# Mutations at a nanobody interface with UPF0235 protein CMM34_02540

The surface covered by the binder consists of helical segments and adjoining loops on UPF0235 protein CMM34_02540, from a Rhodospirillaceae bacterium. The binder is a 114-residue nanobody. All structures and outcomes are computed rather than measured, and may be mistaken.

Target sequence: MKNRPFTPIRDGILLDVRATANSSRVGLFGIYVDDHSNRSLRIAVQAPATKGDANKAIIKQLSKICGVPPSRITLIVGGTSRNKHFQVVGDPIALTQAFNLAVSSEFAIAERVAE

Starting binder: QVQLVETGGGLVQPGGSLRLSCTASGFTISGTLLTWYRQAPGKQRELVAVIVAINDLTNYTDSVRGRFTISRDNTKNMVYLQMNSLKPEDTAVYYCNVQSTDSWGQGTQVTVSS

Predicted complex (target, then binder):
Amino acid sequence: MKNRPFTPIRDGILLDVRATANSSRVGLFGIYVDDHSNRSLRIAVQAPATKGDANKAIIKQLSKICGVPPSRITLIVGGTSRNKHFQVVGDPIALTQAFNLAVSSEFAIAERVAE
Amino acid sequence: QVQLVETGGGLVQPGGSLRLSCTASGFTISGTLLTWYRQAPGKQRELVAVIVAINDLTNYTDSVRGRFTISRDNTKNMVYLQMNSLKPEDTAVYYCNVQSTDSWGQGTQVTVSS
């Protein structure tokens, strides 16, 4: 069971995203919880579901959320899936705190961080 | 070219205060992840404080929580670390960092000694 949508690794974090393409709204819309209690950032973009366009738009949103350039963010798994996994390069501790804080004003994250 | 210049360090007695400043040039700090680190002789660089661009929320390593405050001024392109109730264990070279990058300034020495 994964309590947060990000996992520290040696050179950064792995970040779990549940994506919605072709959306009229853009941005971070809380935390998605799947049937196995795994958590992902819920990200919506206007770009179409075609692999390149939606993935680029998601990377821009993640860059804005954590304050690192898009070149530090790489899609690892899920190019054509709604469930996507990104690597963000940087100090794992600083990035973990950045994502925790950046989404703490969203509904589900603040409750889970307080535990 | 990104450049970071830390200032404001010095020698203080235990219980004293210092305000560190970091001037960034070659880029705008607005929208970026901003951090302070410190490194004591013979030790690894450790994260001290973070401020997140999107909502200005902050966090701190446990040993400084309640004593140190990170802040920023986007109009001056500067990052600050207010350090209160300083202890000898806070003695280190302090570095600011932007976007968790490998680019570092020269740092500023803080020495807490009686």

Numbering is sequential along each chain and follows no antibody scheme. Initially, the binder's CDR2 lies along the target helix bearing Q97, A98 and L101, while CDR1 meets target G67 and CDR3 reaches target P69, R72 and G90. Every mutation is in the binder, and each trial is compared with the baseline, the best design so far.

## Contacts across the three CDRs

Trial 1 combines G31R, L57F and Q99M, and the variant shows greatly reduced predicted binding. In the baseline, binder G31 grazes target G67, L57 rests against target L101, and Q99 meets target P69. The variant has no reliable placement, so crowding by the larger arginine or phenylalanine is only a possibility.

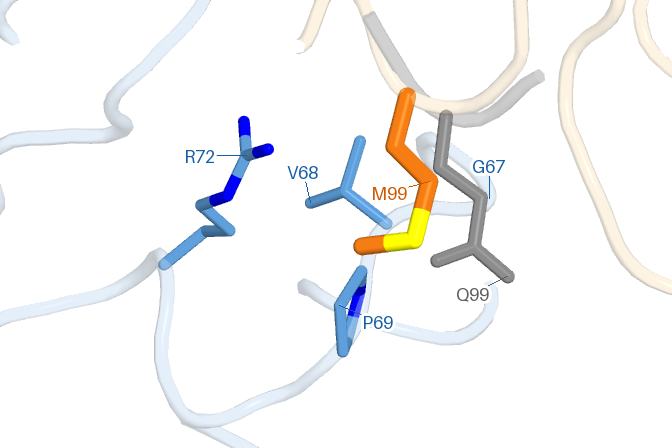
Q99M overlaid on the earlier pose near target G67, V68, P69 and R72, with the old side chain gray, the new one orange and target residues blue. The close-ups each come from a single predicted structure, whose polar contacts are dashed; the text counts only contacts that most of the models share.

In trial 2, V52R with N55D makes for a much worse predicted binder. These CDR2 mutations replace a valine touching target A98 and L101 and an asparagine hydrogen-bonded to the L101 backbone. No dependable complex emerges. Arginine may fit the nonpolar patch poorly, and aspartate lacks asparagine's hydrogen-bond donor.

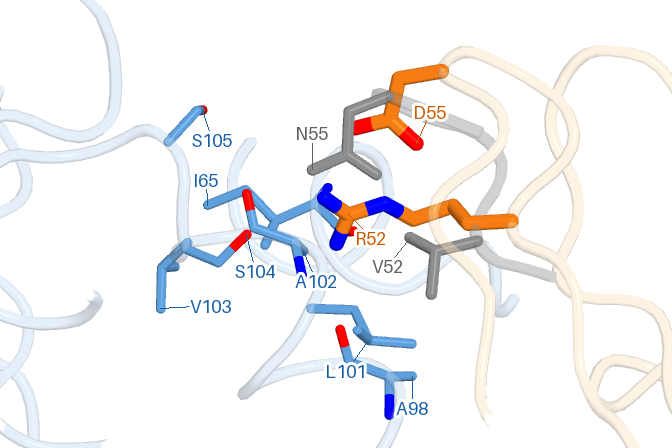
V52R and N55D overlaid on the earlier pose near target A98, L101 and A102.

After L33V, L57N and N59G in trial 3, the modelled interface is plausibly less stable. Binder V33 touches target C66 and G67 but loses leucine's backbone hydrogen bond to G67 and its contact with A98. Binder N57 adds a hydrogen bond to the target L101 backbone, while G59 gives up target Q97.

Elsewhere, binder I54 leaves target I65 and binder Q99 shifts from target P69 to G67. New contacts, including a salt bridge from binder D102 to target R72, apparently fail to offset these losses.

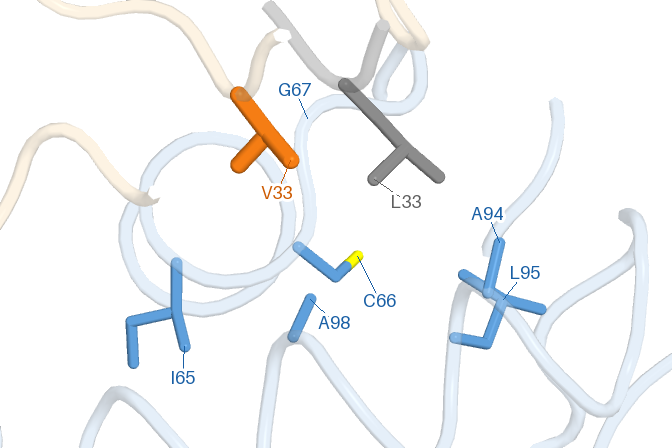
L33V beside target C66, G67 and A98.

The trial 4 variant, T35R with S100D, is expected to lose much of its affinity. Baseline T35 in CDR1 only brushes target A94, while S100 in CDR3 touches target G90 and makes a backbone hydrogen bond with target R72. The variant's placement is uncertain. Aspartate might complement R72, but it could also repel nearby target D91.

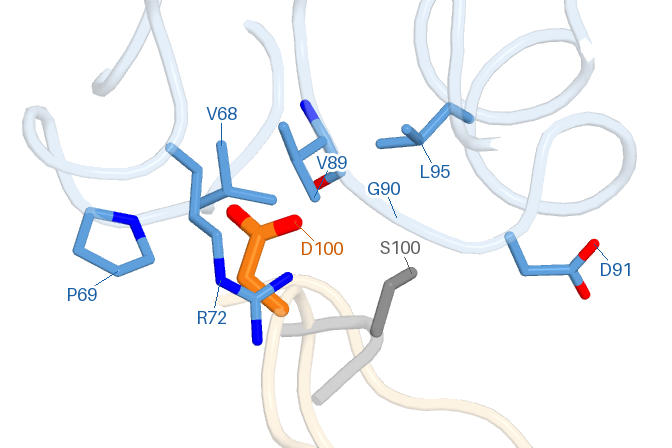
S100D overlaid on the earlier pose near target R72, G90 and D91.

Carrying N59L and D102F in trial 5, the binder is predicted to be far weaker than the baseline. Both mutations put hydrophobic side chains next to polar ones: binder N59 lies against target Q97, and binder D102 is marginally in contact with target R72. This mismatch may matter, although no trustworthy complex is available to show it.

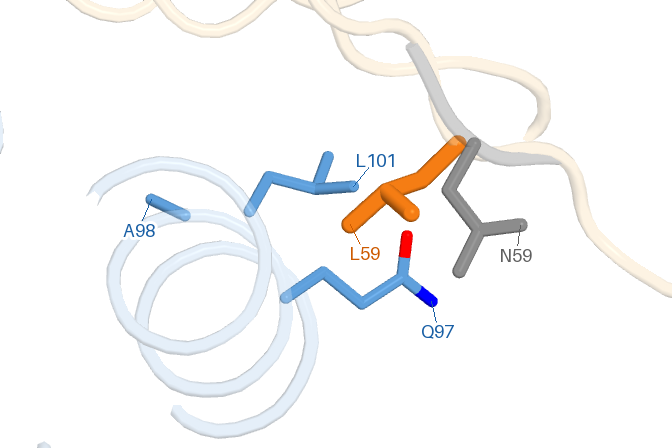
N59L overlaid on the earlier pose near target Q97, A98 and L101.

## CDR3 near target R72 and CDR2 near target L101

Trial 6 introduces T101S, and the variant shows improved predicted binding, becoming the baseline. This CDR3 mutation removes a methyl group and keeps the hydroxyl. Both residues only skim target R72, so the contacts do not explain the gain.

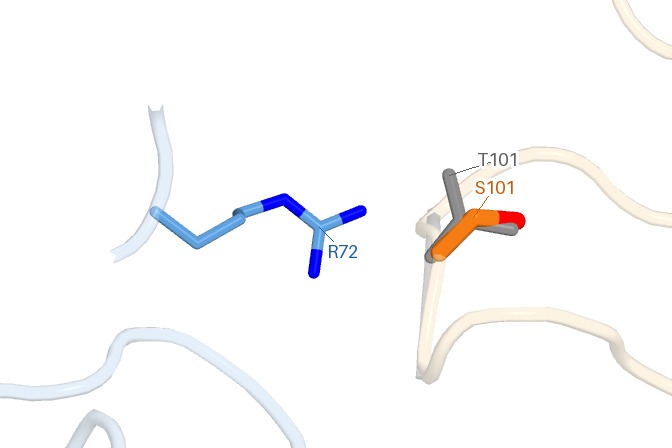
T101S beside target R72.

In trial 7, G31N with L57R makes for a better predicted binder, and both are carried forward. Binder N31 remains as peripheral to target G67 as glycine was. Binder R57 keeps the contact with target L101 and adds a hydrogen bond to target S104. Arginine's hydrocarbon stem and polar tip plausibly suit this mixed surface, although this trial does not separate the two mutations.

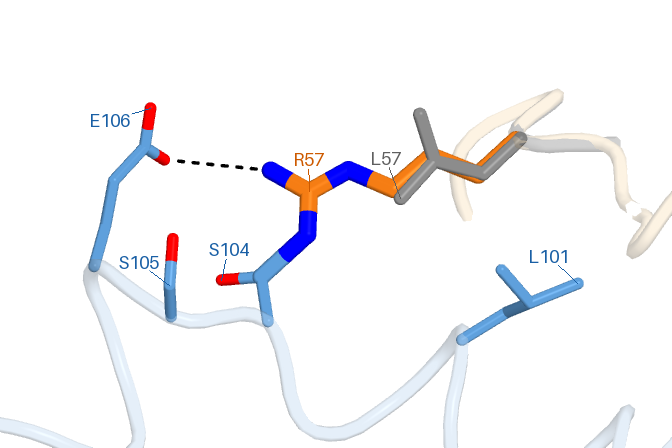
L57R beside target L101, S104, S105 and E106.

After S101W in trial 8, the modelled interface is plausibly far less stable. The serine it replaces scarcely meets target R72, yet with tryptophan the binder cannot be placed reliably. Together with trial 6, this suggests that a small side chain suits the position, perhaps by preserving the shape of CDR3.

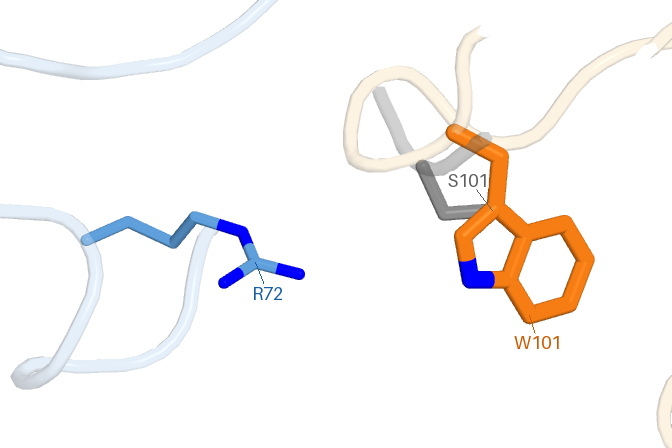
S101W beside target R72.

The trial 9 variant, with R57V, S101V and D102N, is expected to lose affinity sharply. It replaces the arginine reaching target L101 and S104, restores branching near target R72, and neutralizes an aspartate with no persistent target contact. The complex is poorly defined, and the three effects cannot be separated.

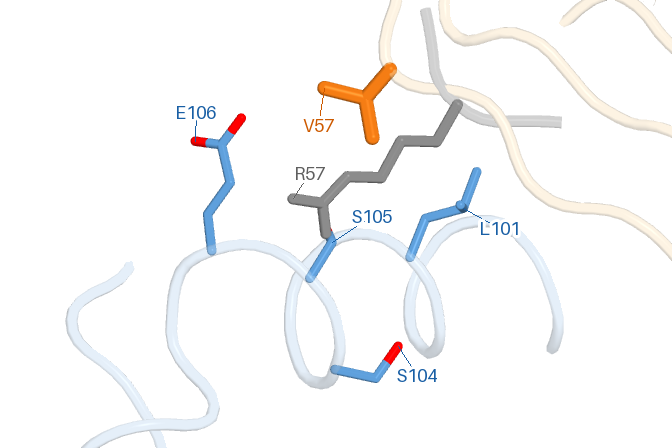
R57V beside target L101, S104 and S105.

Carrying R57T, N59S and Q99Y in trial 10, the binder is probably much weaker in the model. Besides the arginine, it replaces binder N59, now hydrogen-bonded to target Q97, and binder Q99, which touches target P69 and has a backbone hydrogen bond with R72. No credible arrangement results. The shorter CDR2 side chains may fall short of their partners, or tyrosine may crowd CDR3.

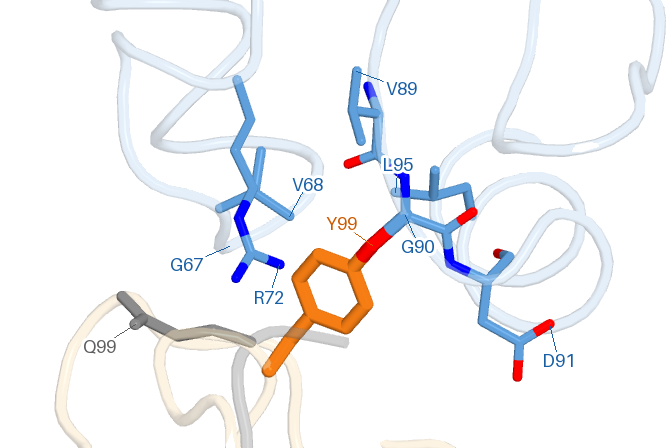
Q99Y beside target V68, R72, G90 and D91.

## CDR2 along the target helix, with neighboring CDR1

Trial 11 introduces R57L alone, and the variant shows greatly reduced predicted binding. Leucine touches target L101 and S105 but cannot hydrogen-bond to S104. Because binder N31 remains, this result points to arginine as an important part of the gain in trial 7. Nonpolar contact alone appears insufficient here.

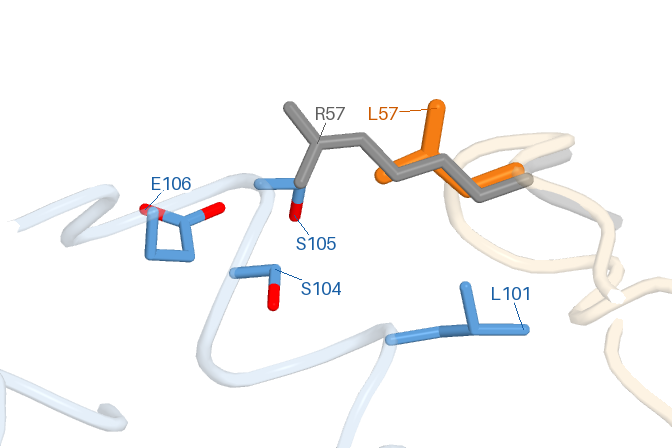
R57L beside target L101, S104 and S105.

In trial 12, N55D with R57A makes for a far worse predicted binder. Both mutations affect residues that engage target L101, one through a hydrogen bond to its backbone and the other through close contact. The model settles on no reliable complex. N55D again accompanies a large loss, but its own contribution is unknown.

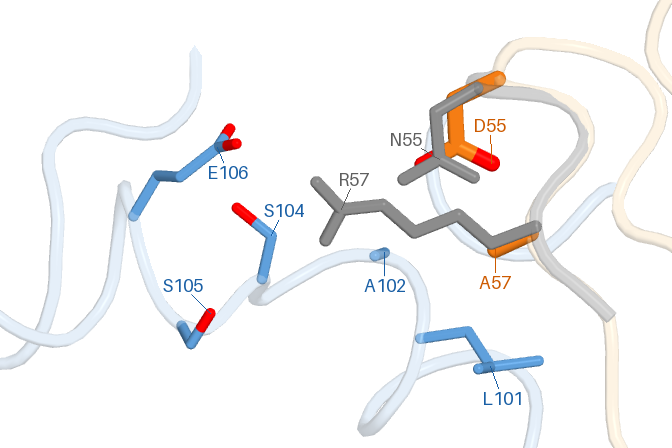
R57A and N55D overlaid on the earlier pose near target L101, A102 and S104.

After V52A, A53G and R57L in trial 13, the modelled interface is plausibly much less stable. The mutations shorten the side chain facing target A98 and L101, add flexibility at a position with no lasting target contact, and remove the arginine. The placement is unresolved. R57L causes a large loss by itself, so this says little about the other two.

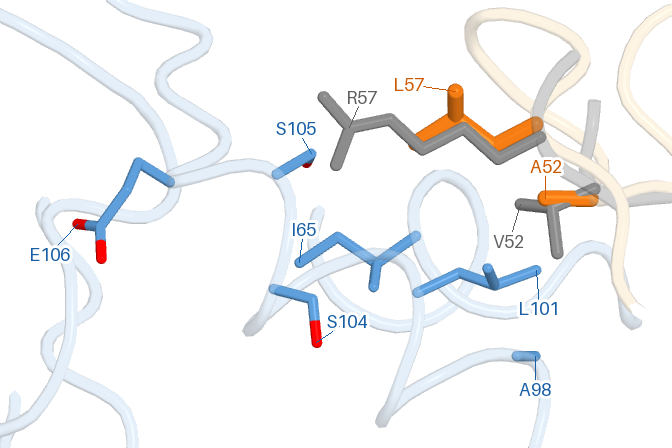
R57L and V52A beside target A98, L101 and S104.

The trial 14 variant, T32G with R57K, is expected to lose affinity heavily. Baseline T32 in CDR1 only grazes target G67. Lysine keeps the charge of the arginine beside target L101 and S104 but lacks its broad guanidinium group. With no dependable complex, that difference cannot be distinguished from an effect of glycine on CDR1.

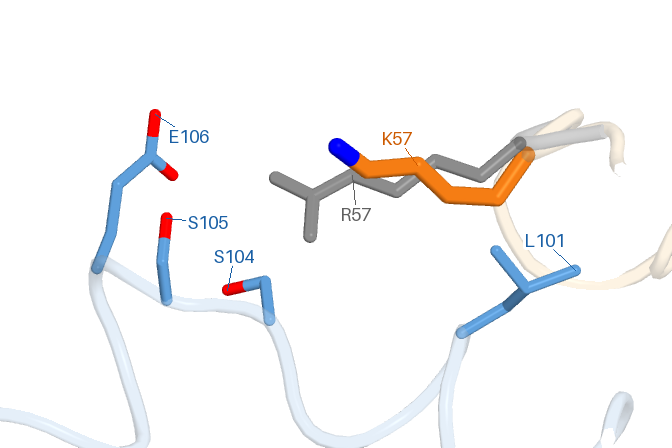
R57K overlaid on the earlier pose near target L101, S104 and E106.

Carrying R57N in trial 15, the binder is predicted to be far weaker than the baseline. As in trial 3, asparagine touches target L101 and hydrogen-bonds to its backbone, while the bond to target S104 is absent. A hydrogen bond alone therefore seems unable to replace arginine, whose length or charge may matter.

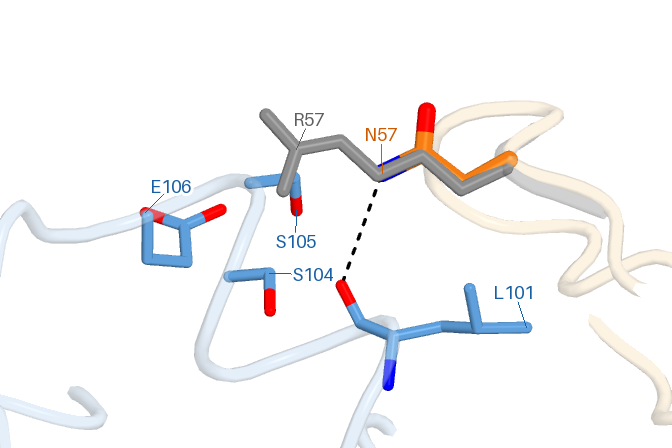
R57N beside target L101 and S104.

Trial 16 combines N31G, T32K and V52A, and the variant shows improved predicted binding, so all three are kept. Binder G31 and K32 only brush target G67, like the residues they replace. Binder A52 retains target L101 but no longer reaches A98, and binder Q99 gains contact with target V68.

Binder R57 loses its hydrogen bond to target S104, which suggests that this bond is not the whole of arginine's value. The smaller alanine may let the binder settle differently, but no single mutation can be credited.

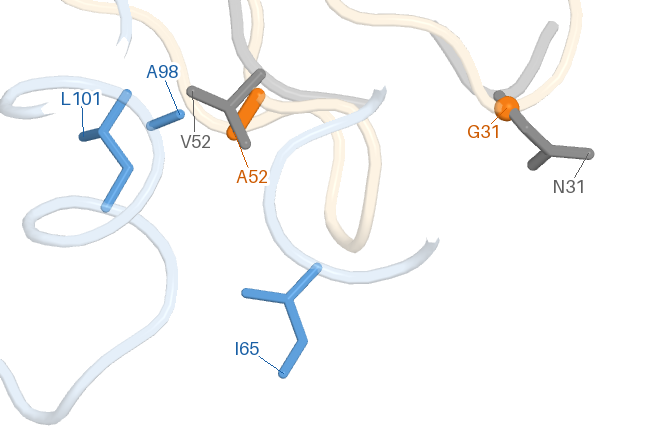
V52A and N31G, with target I65, A98 and L101.

## The resulting interface

The best design overall comes from trial 16. It differs from the start by T32K, V52A, L57R and T101S, has a confidently modelled interface, and is predicted to bind far better.

Final binder: QVQLVETGGGLVQPGGSLRLSCTASGFTISGKLLTWYRQAPGKQRELVAVIAAINDRTNYTDSVRGRFTISRDNTKNMVYLQMNSLKPEDTAVYYCNVQSSDSWGQGTQVTVSS

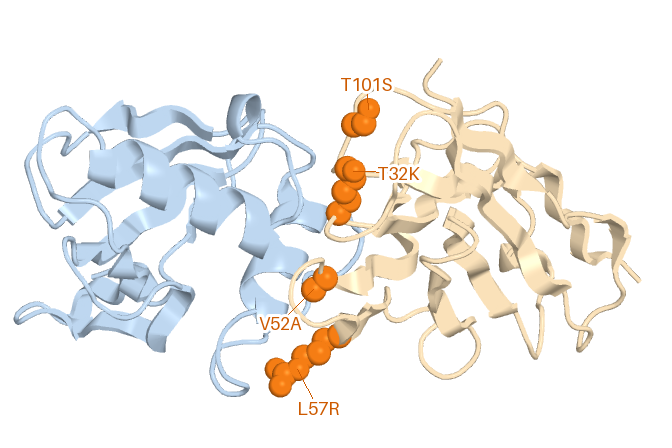
The whole final complex, with the target pale blue, the binder pale orange and side chains that differ from the start as orange spheres.

## What the predictions favor on this target

The predictions favor a binder that surrounds target L101, using a compact nonpolar residue at binder position 52, N55 to bond to the target backbone, and R57 alongside. Arginine has the most direct support, since leucine and asparagine each fare far worse as single replacements.

Nonpolar side chains cover the neighboring helical surface. Binder L33 meets target A94 and A98 while bonding backbone to backbone with G67, binder L47 meets I93 and A94, and binder I54 meets I65 and A102. Polar residues complete the interface: binder N59 hydrogen-bonds to target Q97, binder Y37 to target D91, and binder S100 to the D91 backbone. Binder Q99 and S100 also make backbone hydrogen bonds with target R72. None of these residues is tested individually.

At binder position 101, the predictions favor small, polar serine and disfavor bulky tryptophan. They also caution, on the weaker evidence of combined mutations, against new charges at binder positions 35, 52, 55 and 100 and against replacing N59 or Q99.